Side-chain edits at the interface of a nanobody and an InsJ-like helix-turn-helix protein

The starting design was a 126-residue nanobody (VHH) that sat with all three CDR loops against a mostly helical surface. Its target was an insertion element IS150 protein InsJ-like helix-turn-helix domain-containing protein from Nostocales, possibly represented here by a single domain.

Target sequence: MTHEANQFQDFESYNVNNGKFLTPFQRKVLLKALQTHLQPEYRRRIEVMLLADRGKSQTHICEILGCSYHMARYWIGVAKAGLAHKWQSVGRIV

Starting design: EVQLVESGGGLVQAGDSLRLSCTASGRTLDDYAVAWFRQAPGKEREFVSVIILILRTTDYADSVRGRFSISADSAKNTVYLQMNSLKPEDTAVYYCAVSSSYRRGLLRRPESYSHWGQGTQVTVSS

In silico complex, binder last:
Amino acid sequence: MTHEANQFQDFESYNVNNGKFLTPFQRKVLLKALQTHLQPEYRRRIEVMLLADRGKSQTHICEILGCSYHMARYWIGVAKAGLAHKWQSVGRIV
Amino acid sequence: EVQLVESGGGLVQAGDSLRLSCTASGRTLDDYAVAWFRQAPGKEREFVSVIILILRTTDYADSVRGRFSISADSAKNTVYLQMNSLKPEDTAVYYCAVSSSYRRGLLRRPESYSHWGQGTQVTVSS
């Protein structure tokens, strides 16, 4: 991703989640993807990003989805970096 | 504080359709799981359907799957239950309910819901 250093400082505060970091287009794409048949792992990534975008805390997201704190923290970070479209990636994104 | 008002109930014949509405005030439904439950006389409150508005995902009780459809209109802060091919066993008071601190695996349980409407009567005659 080509984002500048200012967006990397936002990663350091992502456990304090106020939401609203997805554009309307990003949200539309993620919601459309959830309407398809997805492997559970990919579905969970999308769900983390959508819940975080609505302001759910990392702790609450883990309770809702049954996912690990590490997984939730990572995908919140991906979304805050503007990389929500990368939900199908196999390797590390950030 | 969220307040829920159900409407659209009535007396219909078997095979008819009916649409129930659940309109919220005080809070937007966008952050809630919103469910319909029903209770027939002498029976326990039964799960009918749920929508998780953030995720736009739905679930249905087996007894209504394929006949009932849950949907939402966020602009009107309203959730709908479209009930097609109604049967006498669908006769009940229908309640809407919301949960803000839900766990997905527990959404069929009435105990997961913190606020309830007063209900609307649906009567299906044969």

Residues are numbered sequentially along each chain, not by an antibody scheme. In CDR2, binder L55 lay among target L34, E47, L50 and L51, and binder I54 rested against target L51 and R54. Binder R56 touched target L31 and made a backbone hydrogen bond to target Q35, while Y102 in CDR3 met target I64. Salt bridges joined binder D31 (CDR1) to target R54 and binder R104 (CDR3) to target E47. All structures and changes in binding were computed by a model, not measured. Each variant was made from, and compared with, the best design so far, called the working design.

1. Y102F removed the hydroxyl from the CDR3 tyrosine lying against target I64. The modelled interface improved, and the variant became the working design. F102 touched both target I64 and L65 and formed a backbone-to-backbone hydrogen bond with the former, although both salt bridges were lost. A less polar ring probably suited these aliphatic neighbours.

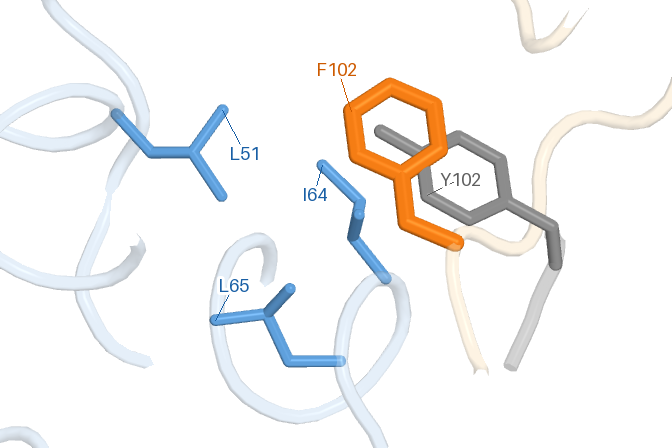
Y102F near target L51, I64 and L65, with the old binder laid onto the new pose, the old side chain gray, the new one orange and target residues blue. Throughout, dashed lines are the polar contacts of just the one model drawn; the text follows the consensus of the predictions, so the two can differ.

2. V34M lengthened a CDR1 residue with no stable target contact, and R103N shortened the CDR3 arginine resting on target G66. The predicted effect was strongly negative. The variant could not be placed reliably on the target, so a disturbance within the nanobody could not be distinguished from loss of the arginine's contact.

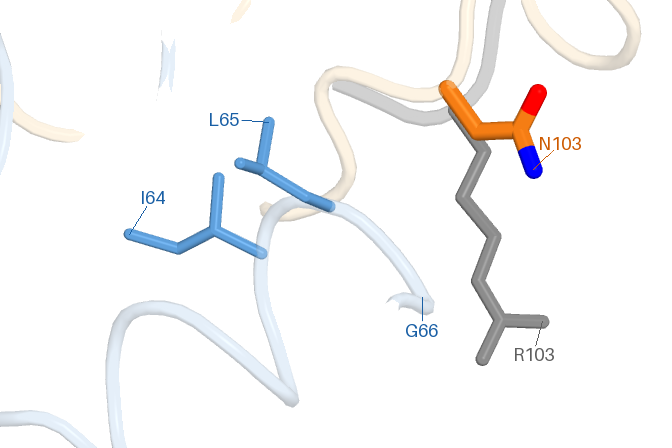
R103N with target I64, L65 and G66.

3. In CDR2, L55F enlarged the leucine lying among target L34, E47, L50 and L51, while R56Q neutralized the residue touching target L31. The modelled interaction became much stronger, and both edits were carried forward. F55 kept the leucine's partners and also reached target L65, while Q56 stayed against target L31. Both made backbone hydrogen bonds to target Q35, and binder D31 regained its salt bridge with target R54. The larger ring plausibly filled the leucine-rich patch better, although this variant did not separate the two edits.

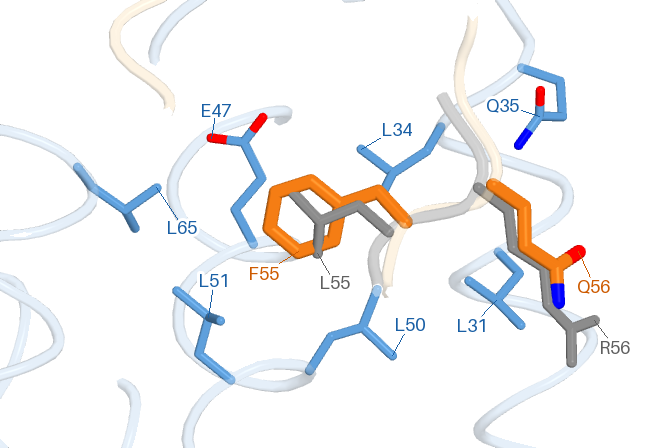
L55F and R56Q with target L31, L34, Q35, E47, L50, L51 and L65.

4. S100N placed an amide at a CDR3 position that only grazed target I64. The predicted effect was neutral, and the edit was not kept. Asparagine made the same marginal contact, suggesting that this side chain lay too far out to contribute much.

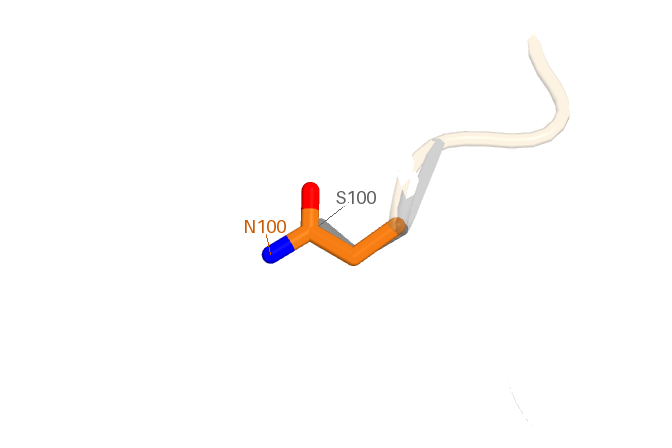
S100N, with no target residue close enough to be drawn.

5. F55L returned leucine to the position spanning target L34, E47, L50, L51 and L65, and S100L replaced the serine at the edge of target I64. The modelled interface deteriorated sharply. L55 lost target L51, L65 and the hydrogen bond to target Q35, whereas L100 remained peripheral. These contacts pointed to the missing ring as the likelier cause, without excluding a cost from S100L.

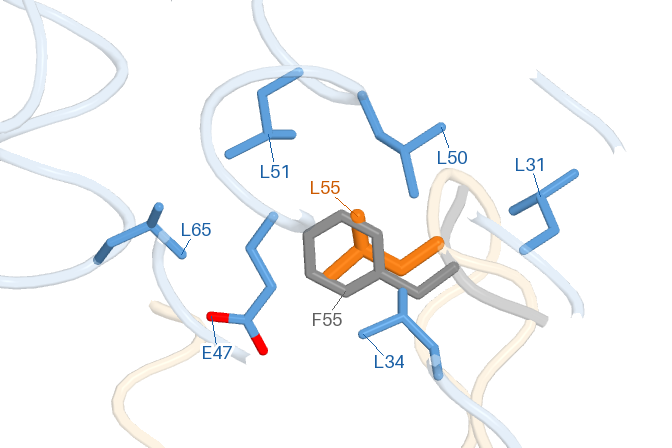
F55L with target L31, L34, E47, L50, L51 and L65.

6. D31Y replaced the aspartate that now paired with target R54 and K56, T57I altered a CDR2 residue touching target L34, and S100Q lengthened the serine near target I64. Together they were expected to hurt greatly. No dependable arrangement of the complex emerged. Removing the negative charge may have contributed, but its share was unresolved.

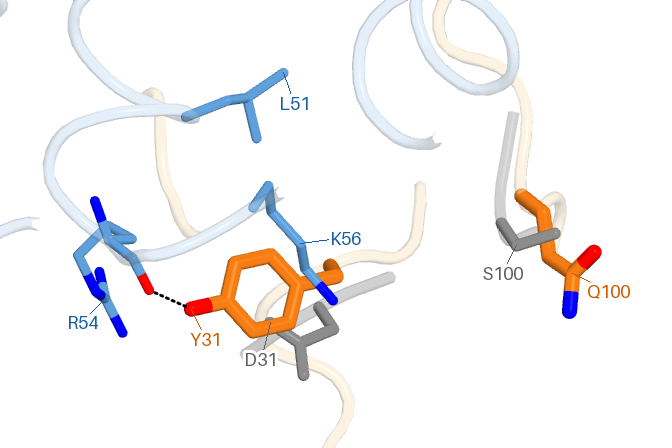
D31Y and S100Q with target L51, R54 and K56.

7. F55H changed the ring in the target's leucine-rich patch, and F102I replaced the ring against target I64 and L65. The modelled interaction became much weaker, and the binder's placement was uncertain. A smaller, more polar histidine was probably a poor partner for leucines, though the branched isoleucine might also have disturbed CDR3.

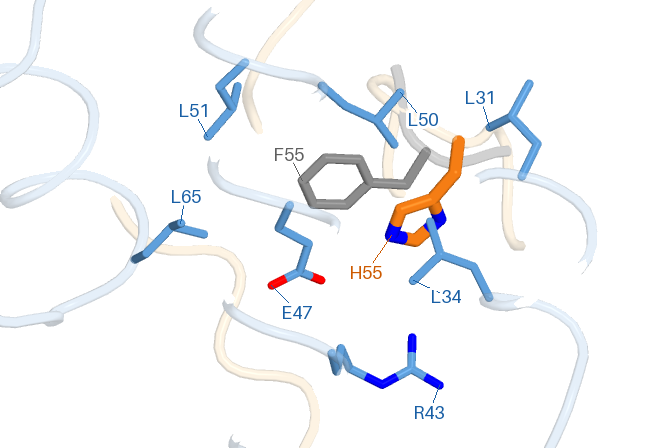
F55H with target L31, L34, R43, E47, L50, L51 and L65.

8. D31Y was next made alone, at the aspartate bridging target R54 and K56. Its predicted effect was negative. Tyrosine lay against both residues and hydrogen-bonded to target R54, but the salt bridges were gone, and binder Q56 lost contact with target L31. Packing and a hydrogen bond apparently could not replace a carboxylate between two positive side chains.

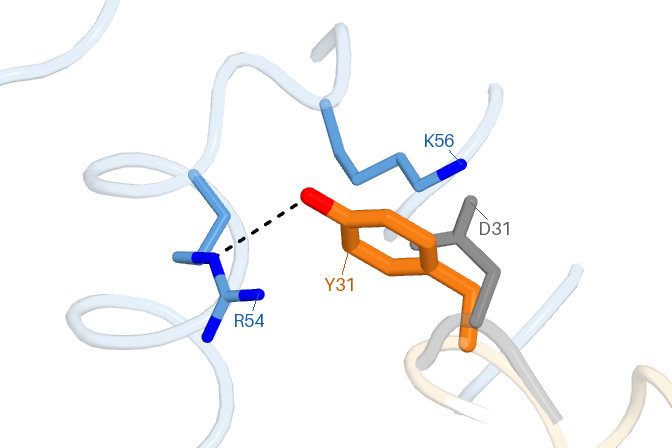
D31Y with target R54 and K56.

9. I52R put a charge on a CDR2 residue lacking any regular target contact, S100T modified the serine near target I64, and F102L replaced the ring touching target I64 and L65. The modelled interface was about as good as before, and the working design stood. R52 formed a salt bridge with target E47 but approached the like-charged target R43. L102 kept its packing and backbone bond with target I64 but lost target L65, and binder F55 lost its bond to target Q35. Gains and losses may have cancelled.

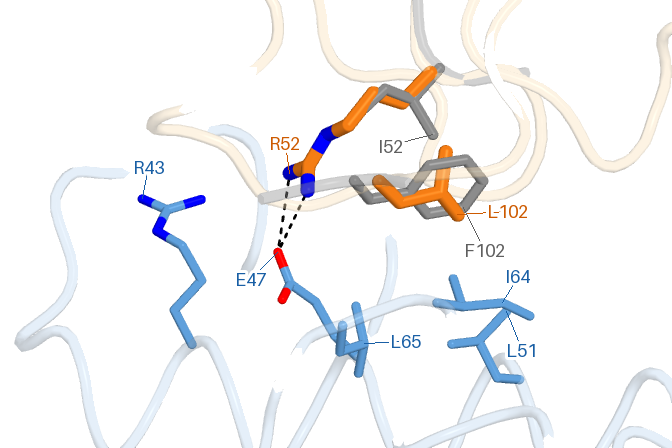
F102L and I52R with target R43, E47, L51, I64 and L65.

10. I54V trimmed the residue against target L51 and R54, while R104S removed an arginine that was again paired with target E47, close to target R43. Predicted binding was essentially unchanged, and neither edit was retained. V54 touched only target R54, and S104 made no lasting contact. The arginine's salt bridge may have been worth little because repulsion came with it.

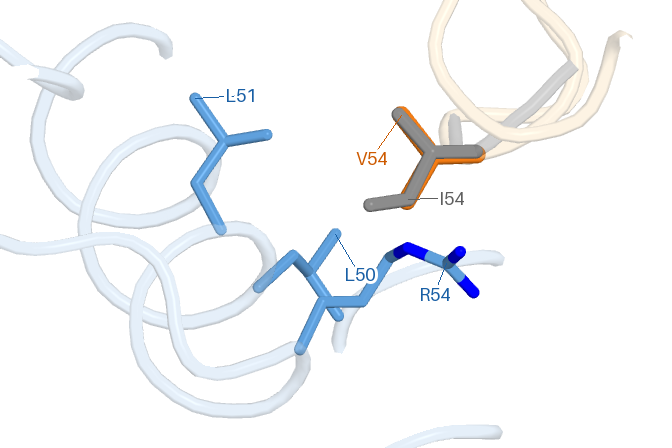
I54V with target L50, L51 and R54.

11. I52L exchanged one aliphatic side chain for its isomer at a position with no persistent target contact. The edit was expected neither to help nor to hurt, and was set aside. Leucine also stayed clear of the target, which probably explained the indifference.

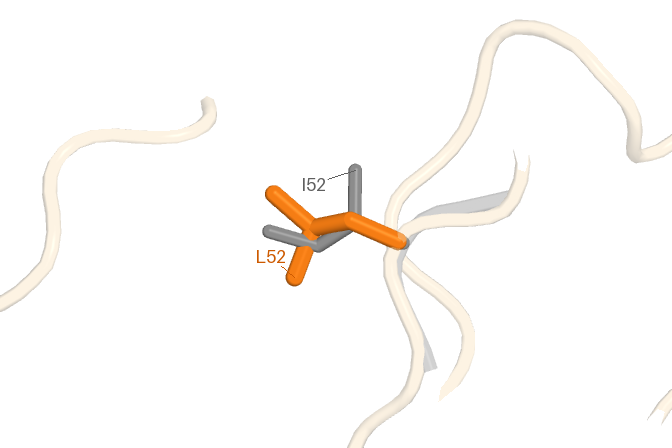
I52L, with no target residue near enough to show.

12. D31N neutralized the partner of target R54 and K56, F55I replaced the ring among the target leucines, and S100D introduced an acid near target I64. The modelled interface deteriorated severely, leaving no trustworthy structure to inspect. Losing both the charge pairing and the ring's reach was a plausible explanation, although no single edit could be blamed.

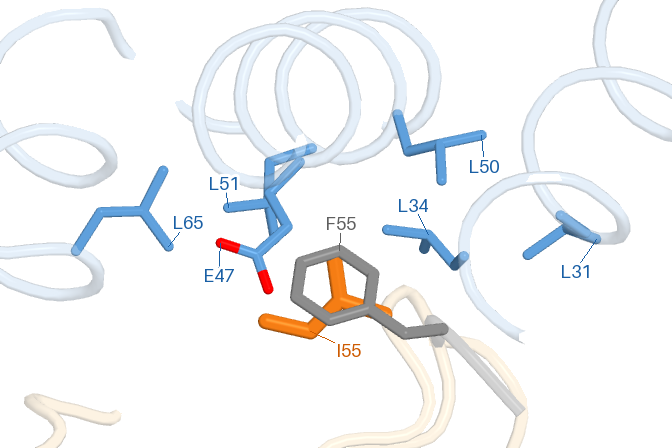
F55I with target L31, L34, E47, L50, L51 and L65.

13. I54K placed lysine where isoleucine had met target L51 and R54, and R104Y replaced the arginine beside target R43 and E47. A large negative effect was predicted, with no well-defined binding position. Since valine and serine had been tolerated at these sites, the incoming residues were the likelier problem. Lysine could have been repelled by target R54, or tyrosine could have been too bulky.

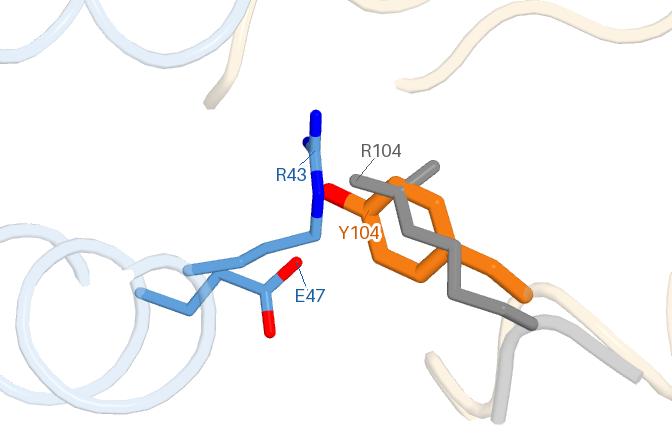
R104Y with target R43 and E47, the variant laid onto the earlier design's pose.

14. Q56Y and R103F introduced rings in place of the glutamine contacting target L31 and Q35 and the arginine lying on target G66. The modelled interaction weakened. Y56 still touched target L31 but lacked the hydrogen bond to target Q35, F103 only brushed target I64 and L65, and binder F55 lost target L65. The rings may have shifted the loops without adding useful packing.

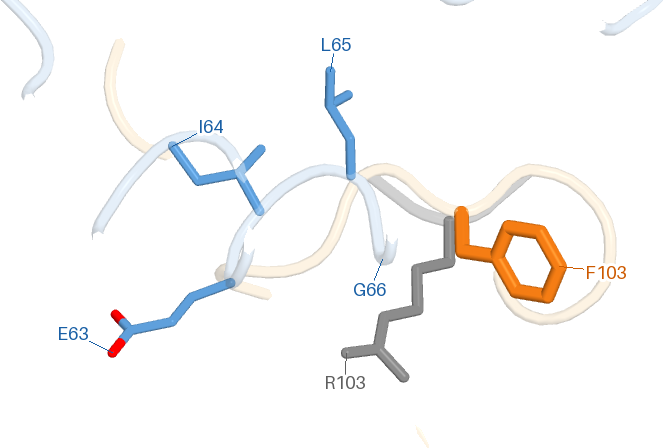
R103F with target E63, I64, L65 and G66.

15. D31G removed the side chain paired with target R54 and K56, F55D put an acid into the leucine-rich patch, and F102W enlarged the ring against target I64 and L65. This combination was expected to hurt badly, and it yielded no credible docked structure. Burying a carboxylate among leucines and beside target E47 was probably costly, but the other two edits also altered central contacts.

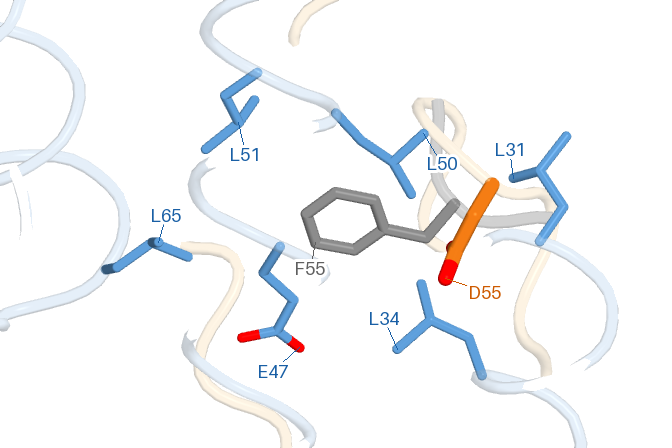
F55D with target L31, L34, E47, L50, L51 and L65, the variant laid onto the earlier design's pose.

16. D31N substituted an amide for the acid facing target R54 and K56, and R103L replaced the arginine on target G66. The predicted effect was negative. N31 made only a hydrogen bond to target K56, L103 settled against target L65, and binder Q56 lost target L31. As with D31Y, the result was consistent with a need for the salt bridges, though R103L may have shared responsibility.

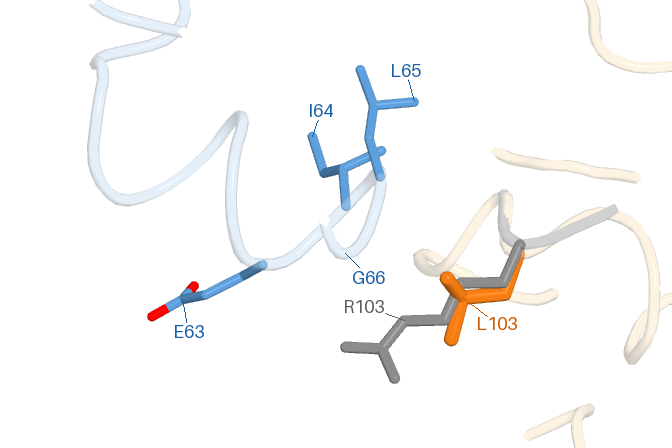
R103L with target E63, I64, L65 and G66.

17. S100G removed the side chain from the residue skimming target I64. The modelled interaction held steady, and the working design was left as it was. Glycine retained the faint contact, suggesting that the serine hydroxyl had added little.

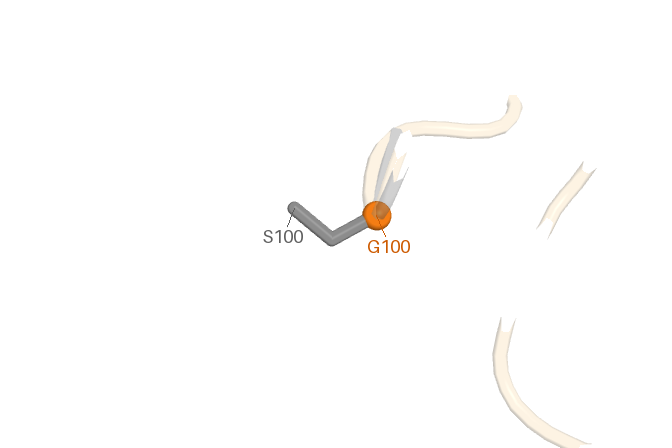
S100G, with no target residue within drawing distance.

18. L53Q in CDR2 and G105S in CDR3 changed residues without stable target contacts, while S100T altered the serine at the margin of target I64. The modelled interface improved, and all three edits were kept. None of them gained a contact. Elsewhere, binder F102 exchanged target L65 for target L51, and binder F55 lost its hydrogen bond to target Q35. A change in loop shape was possible, but the contacts did not clearly explain the gain.

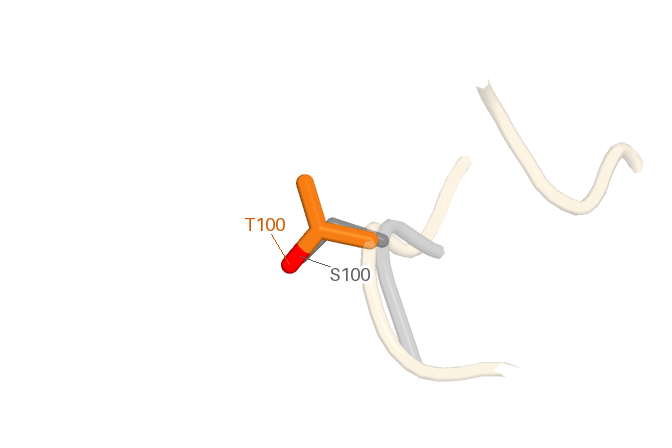
S100T, with no target residue close enough to appear.

This last variant was the best overall. It carried L53Q, L55F, R56Q, S100T, Y102F and G105S, and its interface was confidently predicted, with a modelled interaction much stronger than that of the starting design.

Final design: EVQLVESGGGLVQAGDSLRLSCTASGRTLDDYAVAWFRQAPGKEREFVSVIIQIFQTTDYADSVRGRFSISADSAKNTVYLQMNSLKPEDTAVYYCAVSTSFRRSLLRRPESYSHWGQGTQVTVSS

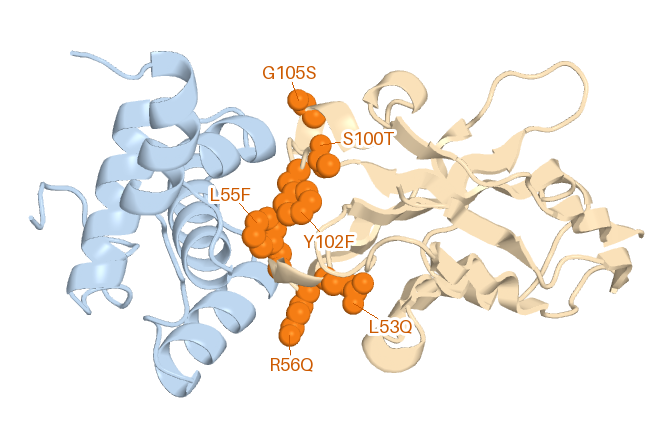
The final complex, with the target pale blue, the binder pale orange and side chains that differ from the start shown as orange spheres.

The predictions favored a hydrophobic centre with a negative charge beside it. At binder position 55 they preferred phenylalanine, which spanned target L34, E47, L50, L51 and L65. Binder I54, Q56 and T57 extended this packing, with Q56 also making a backbone hydrogen bond to target Q35. At binder position 102, phenylalanine was preferred to tyrosine and ended against target L51 and I64, its backbone bonded to the latter, while leucine was tolerated in one combination. At binder position 31, the predictions favored aspartate, paired with target R54 and K56.

Binder R103, finally resting on target L65 and G66, seemed worth keeping, although it was never edited alone. Positions 52 and 100 of the binder accepted several side chains, and its R104 appeared dispensable. The changes to avoid, on these predictions, were loss of the acid at binder position 31 and smaller or more polar residues at position 55, though the latter were always accompanied by other edits. More tentatively, the results argued against a positive charge at binder position 54 and against aromatic rings at binder positions 56, 103 and 104.